User: The target is a head decoration protein from Hyphomicrobiales, possibly just one domain of it, and the binder is a 75-residue minibinder.

Target sequence: MPMAVFKTTRPNQVSDLVKRELDPELGREVFTLLGGVGTPRTVRLGTPLGRIAASGALAVVAAAVAGNTGNGTLTLANPAFGTGVKVGDYAVTCSVGGADGTSKFRVEDPDGVVVGTATGGAAFSKAVRFTIAGGATAFAVGDTFTVTVSQGVGADDGKVKEWDPTAIDGTQHIWGFSIREVTAAVGVDNTTDGLAIRRLSVLRAGAILWPTAATDAQKAAAIARIDERLALAIRT

Starting binder: RKKKINKKEWKELKKSFKELYKEFKKDGSEDSKEDFEILKELFFKHAKKYDPPPNIEEFKEELKKYMDKEKFFKQ

Structure prediction before any mutation:
Amino acid sequence: MPMAVFKTTRPNQVSDLVKRELDPELGREVFTLLGGVGTPRTVRLGTPLGRIAASGALAVVAAAVAGNTGNGTLTLANPAFGTGVKVGDYAVTCSVGGADGTSKFRVEDPDGVVVGTATGGAAFSKAVRFTIAGGATAFAVGDTFTVTVSQGVGADDGKVKEWDPTAIDGTQHIWGFSIREVTAAVGVDNTTDGLAIRRLSVLRAGAILWPTAATDAQKAAAIARIDERLALAIRT
Amino acid sequence: RKKKINKKEWKELKKSFKELYKEFKKDGSEDSKEDFEILKELFFKHAKKYDPPPNIEEFKEELKKYMDKEKFFKQ
């Protein structure tokens, strides 16, 4: 059935959306509504919801491997990463020993793929970014640094907002449907009022408040994912 | 990440199914029968998230015995 032919009615009570519930205690879930950006954020009974899945900044740390011959240092740039960076350990291994200008270091990504060769004393600026400086003892072949890239925990991880099929923060996937009207002021999360139907329920198709910008293809894909991933059913 | 189902949760789920079955039997409509079957399927889909998963076949047999014993389809 094309979604564009549904006669959507704005639901004003839970039974307008939720046709059947197996167990409200297991089927319903509280949520924190992310604070508004520029304007207050409001979700209504029947609004599809997305959950923010990892919004933290990348963190980069570097360390010399124990047992290096050379006592030089690796200093991270700011920012320490660029386009194409992968989460995991980059290995920075001396391939030509010597002083700055002479020393060479092979840079391998977490999958073991060579991403470039760094020269001591010169900035290396690829997916990871740093400068290696020689110390009193010159680098020898085999001397290694590890540059570790990790995904930080974002302040908004686990918070909820409207489903947005174009998002990349996890809210492109339907997490559940709001069974309350909930407003979060600009910059202030609403931590007390969010309640969603998440599982073990039959929902009325006509009461779902799809975003007006969502295409039929996006809605169909969302429904297919619900059928695959969630224990929710949507009936006409 | 899967979670363990506790004794209390399992007991409440079984109770919820029995109550729902009584409600749908009282209604008797084809629509209610379809909703009941859908909810059973959703339950079994959700139960896969537990580690260890509950014994689905044992639960199906318990539910079948309950439905037969209550004679809900008599006129």
């Amino acid at each position: 059935m094309p979604m564009a032919v549904f006669k959507t009615t704005r639901p004003n009570q839970v039974s307008d959306l939720v046709k059947r519930e197996l167990d409200p205690e297991l089927g319903r879930e509280v949520f924190t509504l992310l604070g508004g950006v520029g304007t207050p954020r409001t979700v209504r009974l029947g609004t599809p919801l997305g959950r923010i899945a990892a919004s933290g900044a990348l963190a980069v740390v570097a360390a010399a491997v124990a047992g290096n011959t050379g006592n030089g240092t690796l200093t991270l740039a700011n920012p320490a990463f660029g386009t194409g960076v992968k989460v995991g350990d980059y290995a920075v291994t001396c391939s030509v020993g010597g002083a700055d200008g002479t020393s060479k270091f092979r840079v391998e990504d977490p999958d073991g793929v060579v991403v470039g060769t760094a020269t001591g004393g010169a900035a290396f600026s690829k997916a990871v970014r740093f400068t290696i400086a020689g110390g009193a003892t010159a680098f020898a072949v085999g001397d290694t640094f590890t540059v570790t890239v990790s995904q930080g925990v974002g302040a908004d991880d686990g918070k909820v907002k409207e489903w947005d099929p174009t998002a990349i923060d996890g809210t492109q996937h339907i997490w559940g449907f709001s069974i309350r009207e909930v407003t979060a002021a600009v910059g202030v999360d609403n931590t007390t009022d969010g309640l969603a139907i998440r599982r073990l329920s039959v929902l009325r198709a006509g009461a779902i408040l799809w975003p007006t910008a969502a295409t039929d293809a996006q809605k169909a894909a969302a429904i297919a994912r619900i059928d695959e991933r969630l224990a929710l059913a949507i009936r006409t | 990440r899967k979670k363990k189902i506790n004794k209390k949760e399992w007991k409440e789920l079984k109770k919820s199914f029995k109550e729902l079955y009584k409600e749908f039997k009282k209604d008797g409509s084809e629509d209610s029968k379809e909703d009941f079957e859908i909810l059973k399927e959703l339950f079994f889909k959700h139960a896969k998230k537990y580690d260890p998963p509950p014994n689905i076949e044992e639960f199906k047999e318990e539910l079948k015995k309950y439905m037969d014993k209550e004679k809900f389809f008599k006129q």

What does the site look like?

Model: It combines a hydrophobic patch, including target Leu22, Leu26, Leu200 and Val202, with basic Lys19, Arg20 and Arg235 and acidic Asp23 and Glu25. The binder meets it with its first two helices. All structures and outcomes here are computed, not measured, and real binding may differ.

User: Suppose the first round introduces p.Pro53Gly. What happens to binding?

Model: It is predicted to weaken, so the starting design remains the running best. This binder loop position has no lasting target contact with either residue, and the contacts don't explain the loss. Glycine may make the loop too flexible.

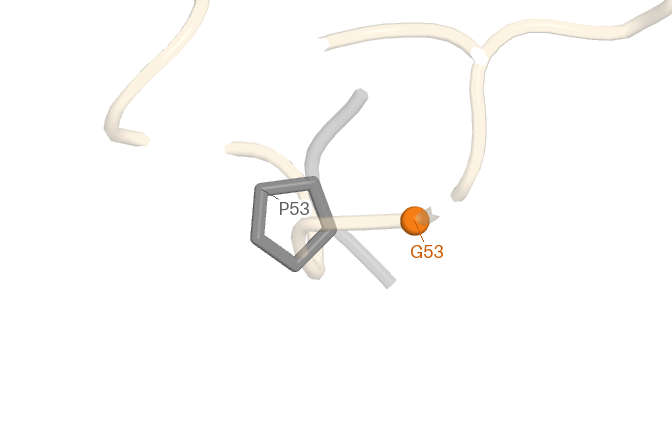
The p.Pro53Gly site, with the old binder overlaid on the new pose, shows the old side chain in gray and the new in orange, while target residues, otherwise blue, are too distant to appear. Each close-up shows one of several predicted models, with close polar atoms joined by dashes; the text goes by what most predictions agree on, which may be fewer bonds.

User: Categorise p.Ser32Gly + p.Glu34Asp: affinity-enhancing, affinity-reducing or affinity-neutral.

Model: Strongly affinity-reducing in the prediction, so the pair is dropped. In binder helix 2, Ser32 hydrogen-bonds to target Arg20, and Glu34 forms a salt bridge with target Arg235. The variant cannot be placed reliably. Glycine may destabilise the helix and aspartate may fall short, but neither mutation is isolated.

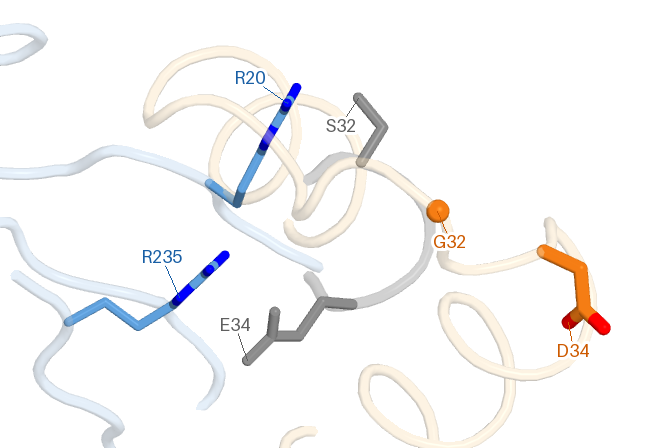
The p.Ser32Gly + p.Glu34Asp variant is overlaid on the earlier pose beside target Arg20 and Arg235.

User: Is the p.Lys25Leu + p.Leu39Met variant going to bind worse?

Model: No, it is predicted to bind better and becomes the running best. Binder Leu39 in helix 2 rests against target Ser201 and Val202; Met39 keeps both and also reaches Arg20, Leu22 and Leu200. Its longer, flexible chain plausibly fits this surface better. Binder position 25 stays off the interface, though it could contribute indirectly.

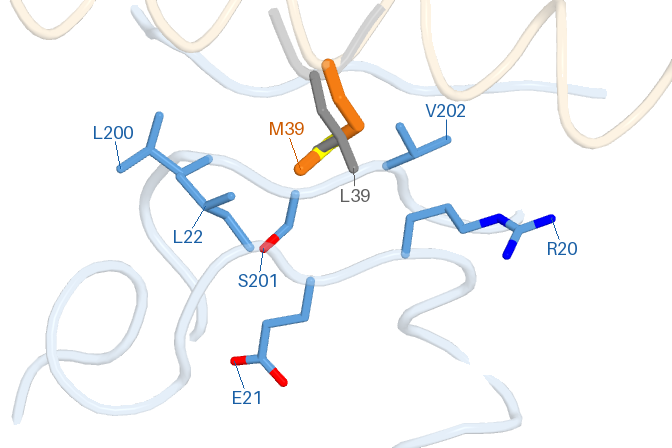
The p.Leu39Met mutation is shown among target Arg20, Leu22, Leu200, Ser201 and Val202.

User: What does p.His46Phe do to binding?

Model: Nothing notable; predicted binding holds steady, and the running best stands. Binder His46 in helix 2 touches target Leu200. Phenylalanine adds target Leu26 and Arg199, but the wider contact brings no evident benefit.

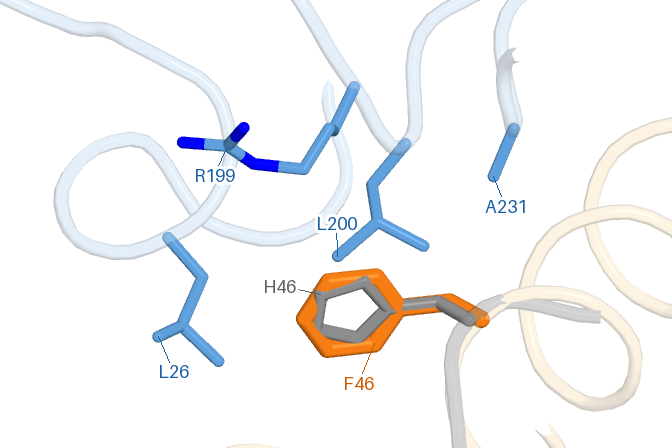
The p.His46Phe mutation appears beside target Leu26, Arg199 and Leu200.

User: With p.Phe24Ala + p.Lys45Asn, is binding tightened or loosened?

Model: Loosened, by the look of the prediction, so neither is kept. Binder Phe24 grazes target Arg20, while binder Lys45 hydrogen-bonds to the target's Asp227 backbone and touches Ala231. Neither replacement holds a contact, and binder Leu20 loses target Leu22. Removing the bulky ring might also disturb the binder's own packing, so either mutation could be responsible.

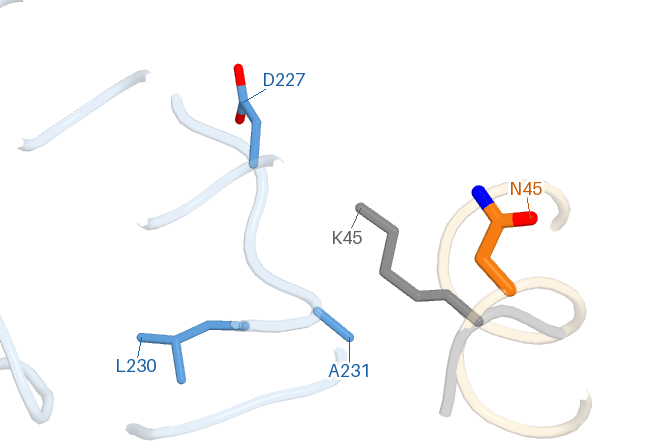
The p.Lys45Asn mutation is shown with target Asp227, Leu230 and Ala231.

User: Does p.Leu20Ile + p.Asp31Trp leave binding intact?

Model: Yes, predicted binding is essentially untouched, and the pair is not adopted. Binder Ile20 touches target Leu22 as leucine does. Binder Trp31 gives up aspartate's salt bridges to target Lys19 and Arg235 and leans on Arg20. The neighbouring binder acids lose Arg235 too, but new contacts, including binder Glu30's backbone hydrogen bond to target Arg20, may compensate.

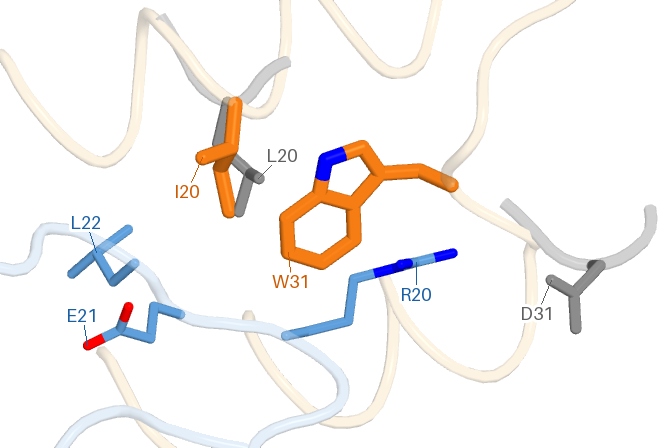
For p.Leu20Ile + p.Asp31Trp, the old binder is overlaid on the new pose near target Arg20, Glu21 and Leu22.

User: Suppose p.Glu12Arg is introduced. What happens to binding?

Model: It is expected to improve, making this the running best. Binder Glu12 in helix 1 has no stable partner, whereas arginine forms salt bridges with target Asp23 and Glu25 and lies against Leu26. The likely reason is charge matching: a long, positive side chain replaces a negative one beside an acidic patch.

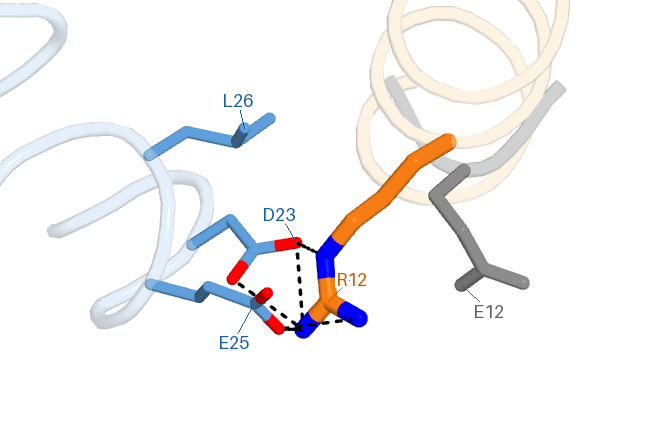
The p.Glu12Arg mutation appears with target Asp23, Glu25 and Leu26.

User: How would you categorise p.Ser32Gly + p.Glu34Tyr?

Model: As strongly affinity-reducing, according to the prediction, and it is discarded. In the running best, binder Ser32 brushes target Arg20 and binder Glu34 pairs with target Arg235. The variant has no trustworthy pose. Tyrosine removes a charge, and the glycine shared with the earlier pair is also suspect, but their effects cannot be separated.

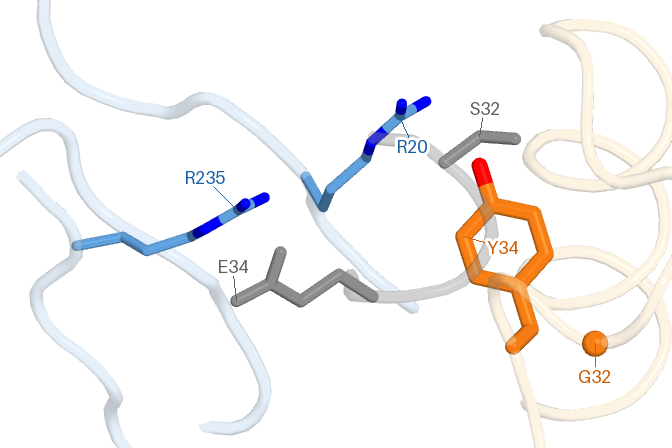
The p.Ser32Gly + p.Glu34Tyr variant is overlaid on the earlier pose near target Arg20 and Arg235.

User: Is the p.Asp27Glu variant going to bind worse?

Model: No, about equally as modelled, so Asp27 stays. This binder helix 1 residue only just reaches target Arg20, while the longer glutamate makes a salt bridge. That arginine already has acidic partners, which may be why another adds little.

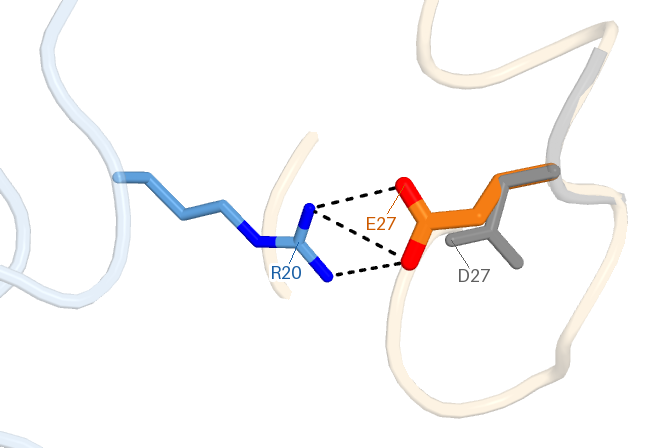
The p.Asp27Glu mutation is shown beside target Arg20.

User: What does p.Ile56Leu do to binding?

Model: Nothing notable is predicted, and the running best is unchanged. The mutation swaps similar hydrophobic residues in binder helix 3, and neither engages the target.

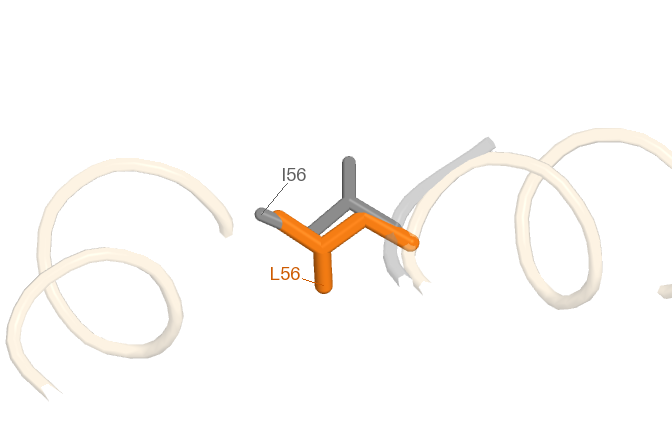
The p.Ile56Leu site has no target residue near enough to draw.

User: With p.Leu13Val + p.Asp31Thr, is binding tightened or loosened?

Model: Loosened, going by the prediction, so both are set aside. Binder Leu13 sits against target Leu26, which the shorter valine only skims. Binder Asp31 bridges to target Lys19, Arg20 and Arg235, while neutral threonine merely grazes Lys19. Either loss could matter, although the tryptophan variant suggests that this acid is sometimes replaceable.

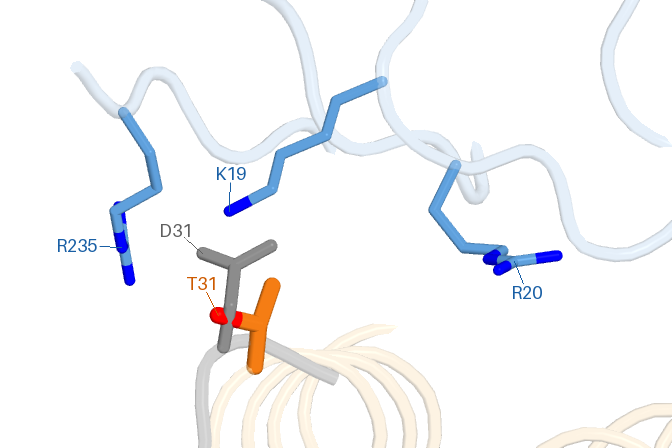
The p.Asp31Thr mutation appears with target Lys19, Arg20 and Arg235.

User: Does p.Arg12Glu + p.Phe43Met leave binding intact?

Model: No, it impairs predicted binding and is not kept. Binder position 12 loses its salt bridges to target Asp23 and Glu25. In helix 2, binder Phe43 lightly touches target Leu22 and Leu200, and methionine settles against Leu22. Undoing the earlier arginine gain probably explains much of the drop, though methionine's own effect is unknown.

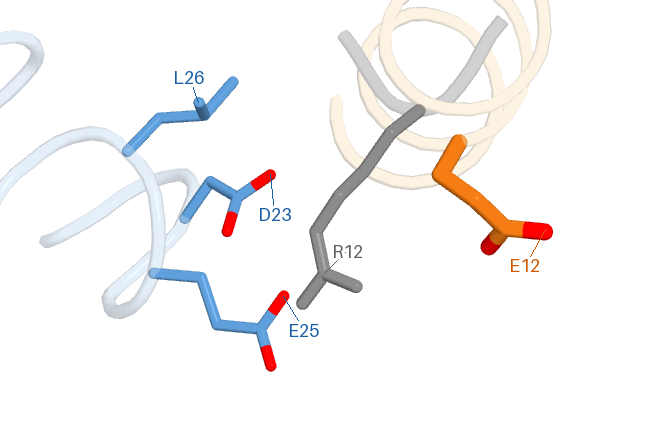
The p.Arg12Glu mutation is shown near target Asp23, Glu25 and Leu26.

User: Suppose the binder receives p.Glu34Gln + p.Asp35Gly. What happens?

Model: Predicted binding weakens greatly, and the running best stands. Binder Glu34 pairs with target Arg235, and binder Asp35 with target Lys19, Arg20 and Arg235. Without these acids the binder takes a different pose, with both new residues contacting target Glu228. The acids seem to help position helix 2, which glycine may also destabilise.

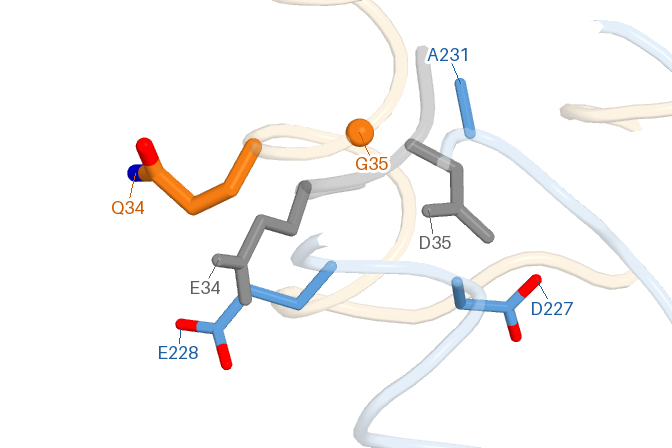
For p.Glu34Gln + p.Asp35Gly, the old binder is overlaid on the new pose beside target Asp227, Glu228 and Ala231.

User: Categorise p.Lys2Leu: does it enhance affinity, reduce it or neither?

Model: It is predicted to be affinity-reducing, so lysine stays. Neither residue in this binder loop maintains a target contact. Binder Ile38 and Met39 both lose touch with target Val202, but the contacts don't reveal how that follows from the mutation.

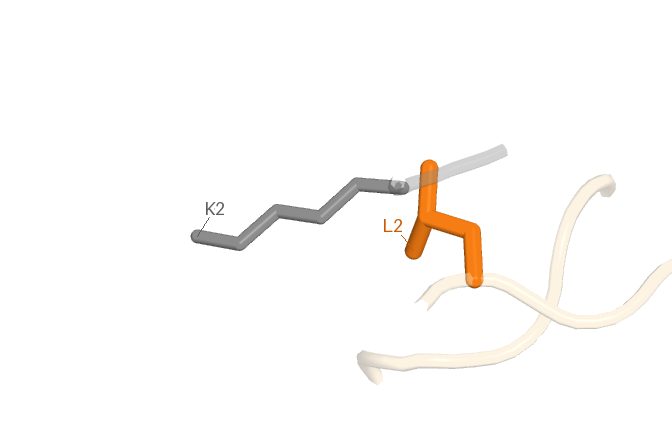
The p.Lys2Leu site is shown with no target residue in drawing range.

User: Is the p.Asp35Trp + p.His46Glu variant going to bind worse?

Model: Yes, far worse in the prediction, and it is dropped. Binder Trp35 lies against target Arg20, Glu21 and Val202 but cannot make aspartate's salt bridges, and binder Asp31 loses target Lys19 and Arg235 as well. Binder Glu46 gains a salt bridge to target Arg199, apparently too little to offset the disrupted charge network.

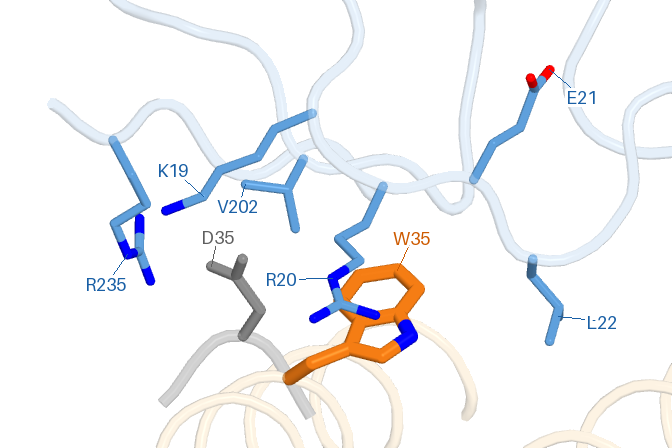
The p.Asp35Trp mutation appears among target Lys19, Arg20, Glu21, Val202 and Arg235.

User: What does p.Lys45Arg do to binding?

Model: Computed binding holds steady, so lysine is retained. Binder Arg45 preserves the hydrogen bond to the target's Asp227 backbone and adds one to that of Leu230. Both side chains are long, positive hydrogen-bond donors and appear interchangeable here.

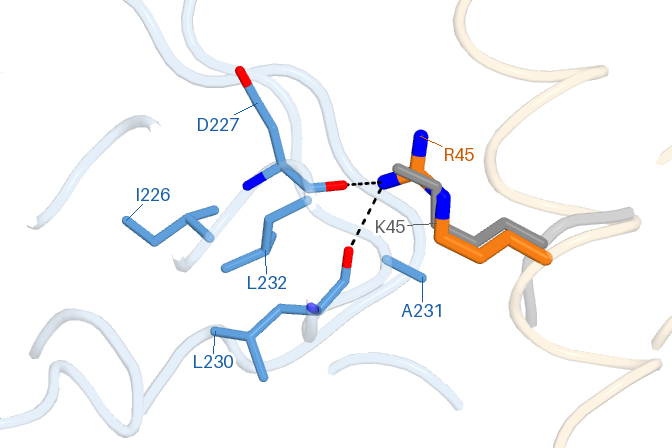
The p.Lys45Arg mutation is shown beside target Asp227, Leu230 and Ala231.

User: With p.Leu42Asn + p.Lys45Asp, is binding tightened or loosened?

Model: Seemingly neither, as modelled, and the pair is not carried forward. Binder Leu42 covers target Ala231, Leu232 and Ala233; asparagine still touches Ala231 and hydrogen-bonds to the target backbone there and at Ser201. Binder Asp45 loses lysine's bond to target Asp227, while binder Lys49 finds the backbone of target Glu228. The new polar contacts may balance the losses.

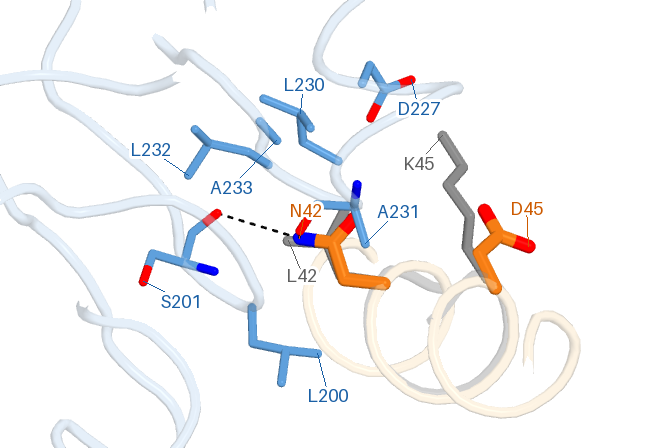
The p.Leu42Asn + p.Lys45Asp mutations appear with target Ser201, Asp227, Ala231, Leu232 and Ala233.

User: Does p.Ser16Asn + p.Phe17Leu leave binding intact?

Model: Yes, and it improves predicted binding, giving a new running best. In helix 1, binder Ser16 touches target Leu22 and hydrogen-bonds to Asp23; asparagine bonds to the Leu22 backbone instead. Binder Leu17 keeps phenylalanine's contact with target Leu22. Nearby contacts shift: binder Glu23 gains a salt bridge to target Arg20, while binder Leu20 leaves target Leu22. The helix may sit better, but neither mutation can be credited alone.

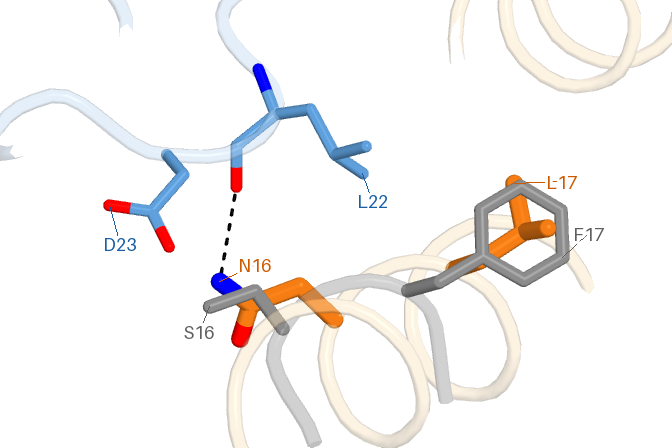
The p.Ser16Asn + p.Phe17Leu mutations are shown with target Leu22 and Asp23.

User: Which design is best overall?

Model: The one carrying p.Glu12Arg + p.Ser16Asn + p.Phe17Leu + p.Lys25Leu + p.Leu39Met. It is predicted to bind far better than the start, with a confidently modelled interface.

Final binder: RKKKINKKEWKRLKKNLKELYKEFLKDGSEDSKEDFEIMKELFFKHAKKYDPPPNIEEFKEELKKYMDKEKFFKQ

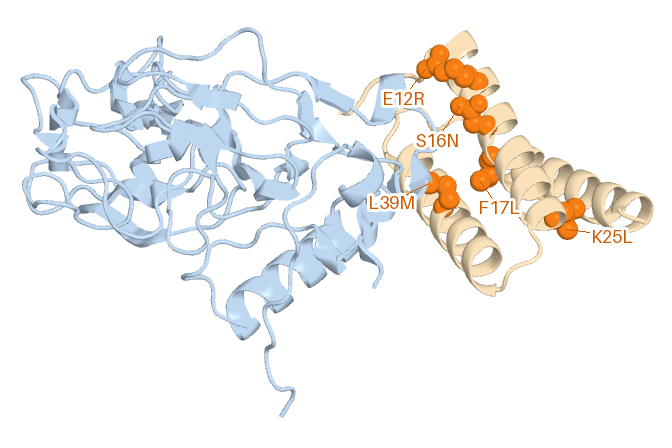
The final complex shows the target in pale blue and the binder in pale orange, with side chains that differ from the start as orange spheres.

User: So what does this target want from a binder?

Model: The predictions favor matched charges around a hydrophobic centre. Acids at binder positions 31, 34 and 35 face target Lys19, Arg20 and Arg235, with position 31 replaceable in one combination. Arginine at binder position 12 meets target Asp23 and Glu25, the only gain traced to a single mutation.

Between these patches, they favor nonpolar binder residues such as Leu13, Leu17 and Met39 around target Leu22, with binder Asn16 bonding to its backbone, though the gains at 16, 17 and 39 come from paired mutations. Binder positions 42, 45 and 46 accept some alternatives without improving.

They argue against an acid at binder position 12, and most strongly against replacing binder Glu34 or Asp35 or putting glycine in that stretch of helix 2: every round doing so, always with paired mutations, shows a large predicted loss. Even binder Lys2 and Pro53, away from the interface, appear worth keeping.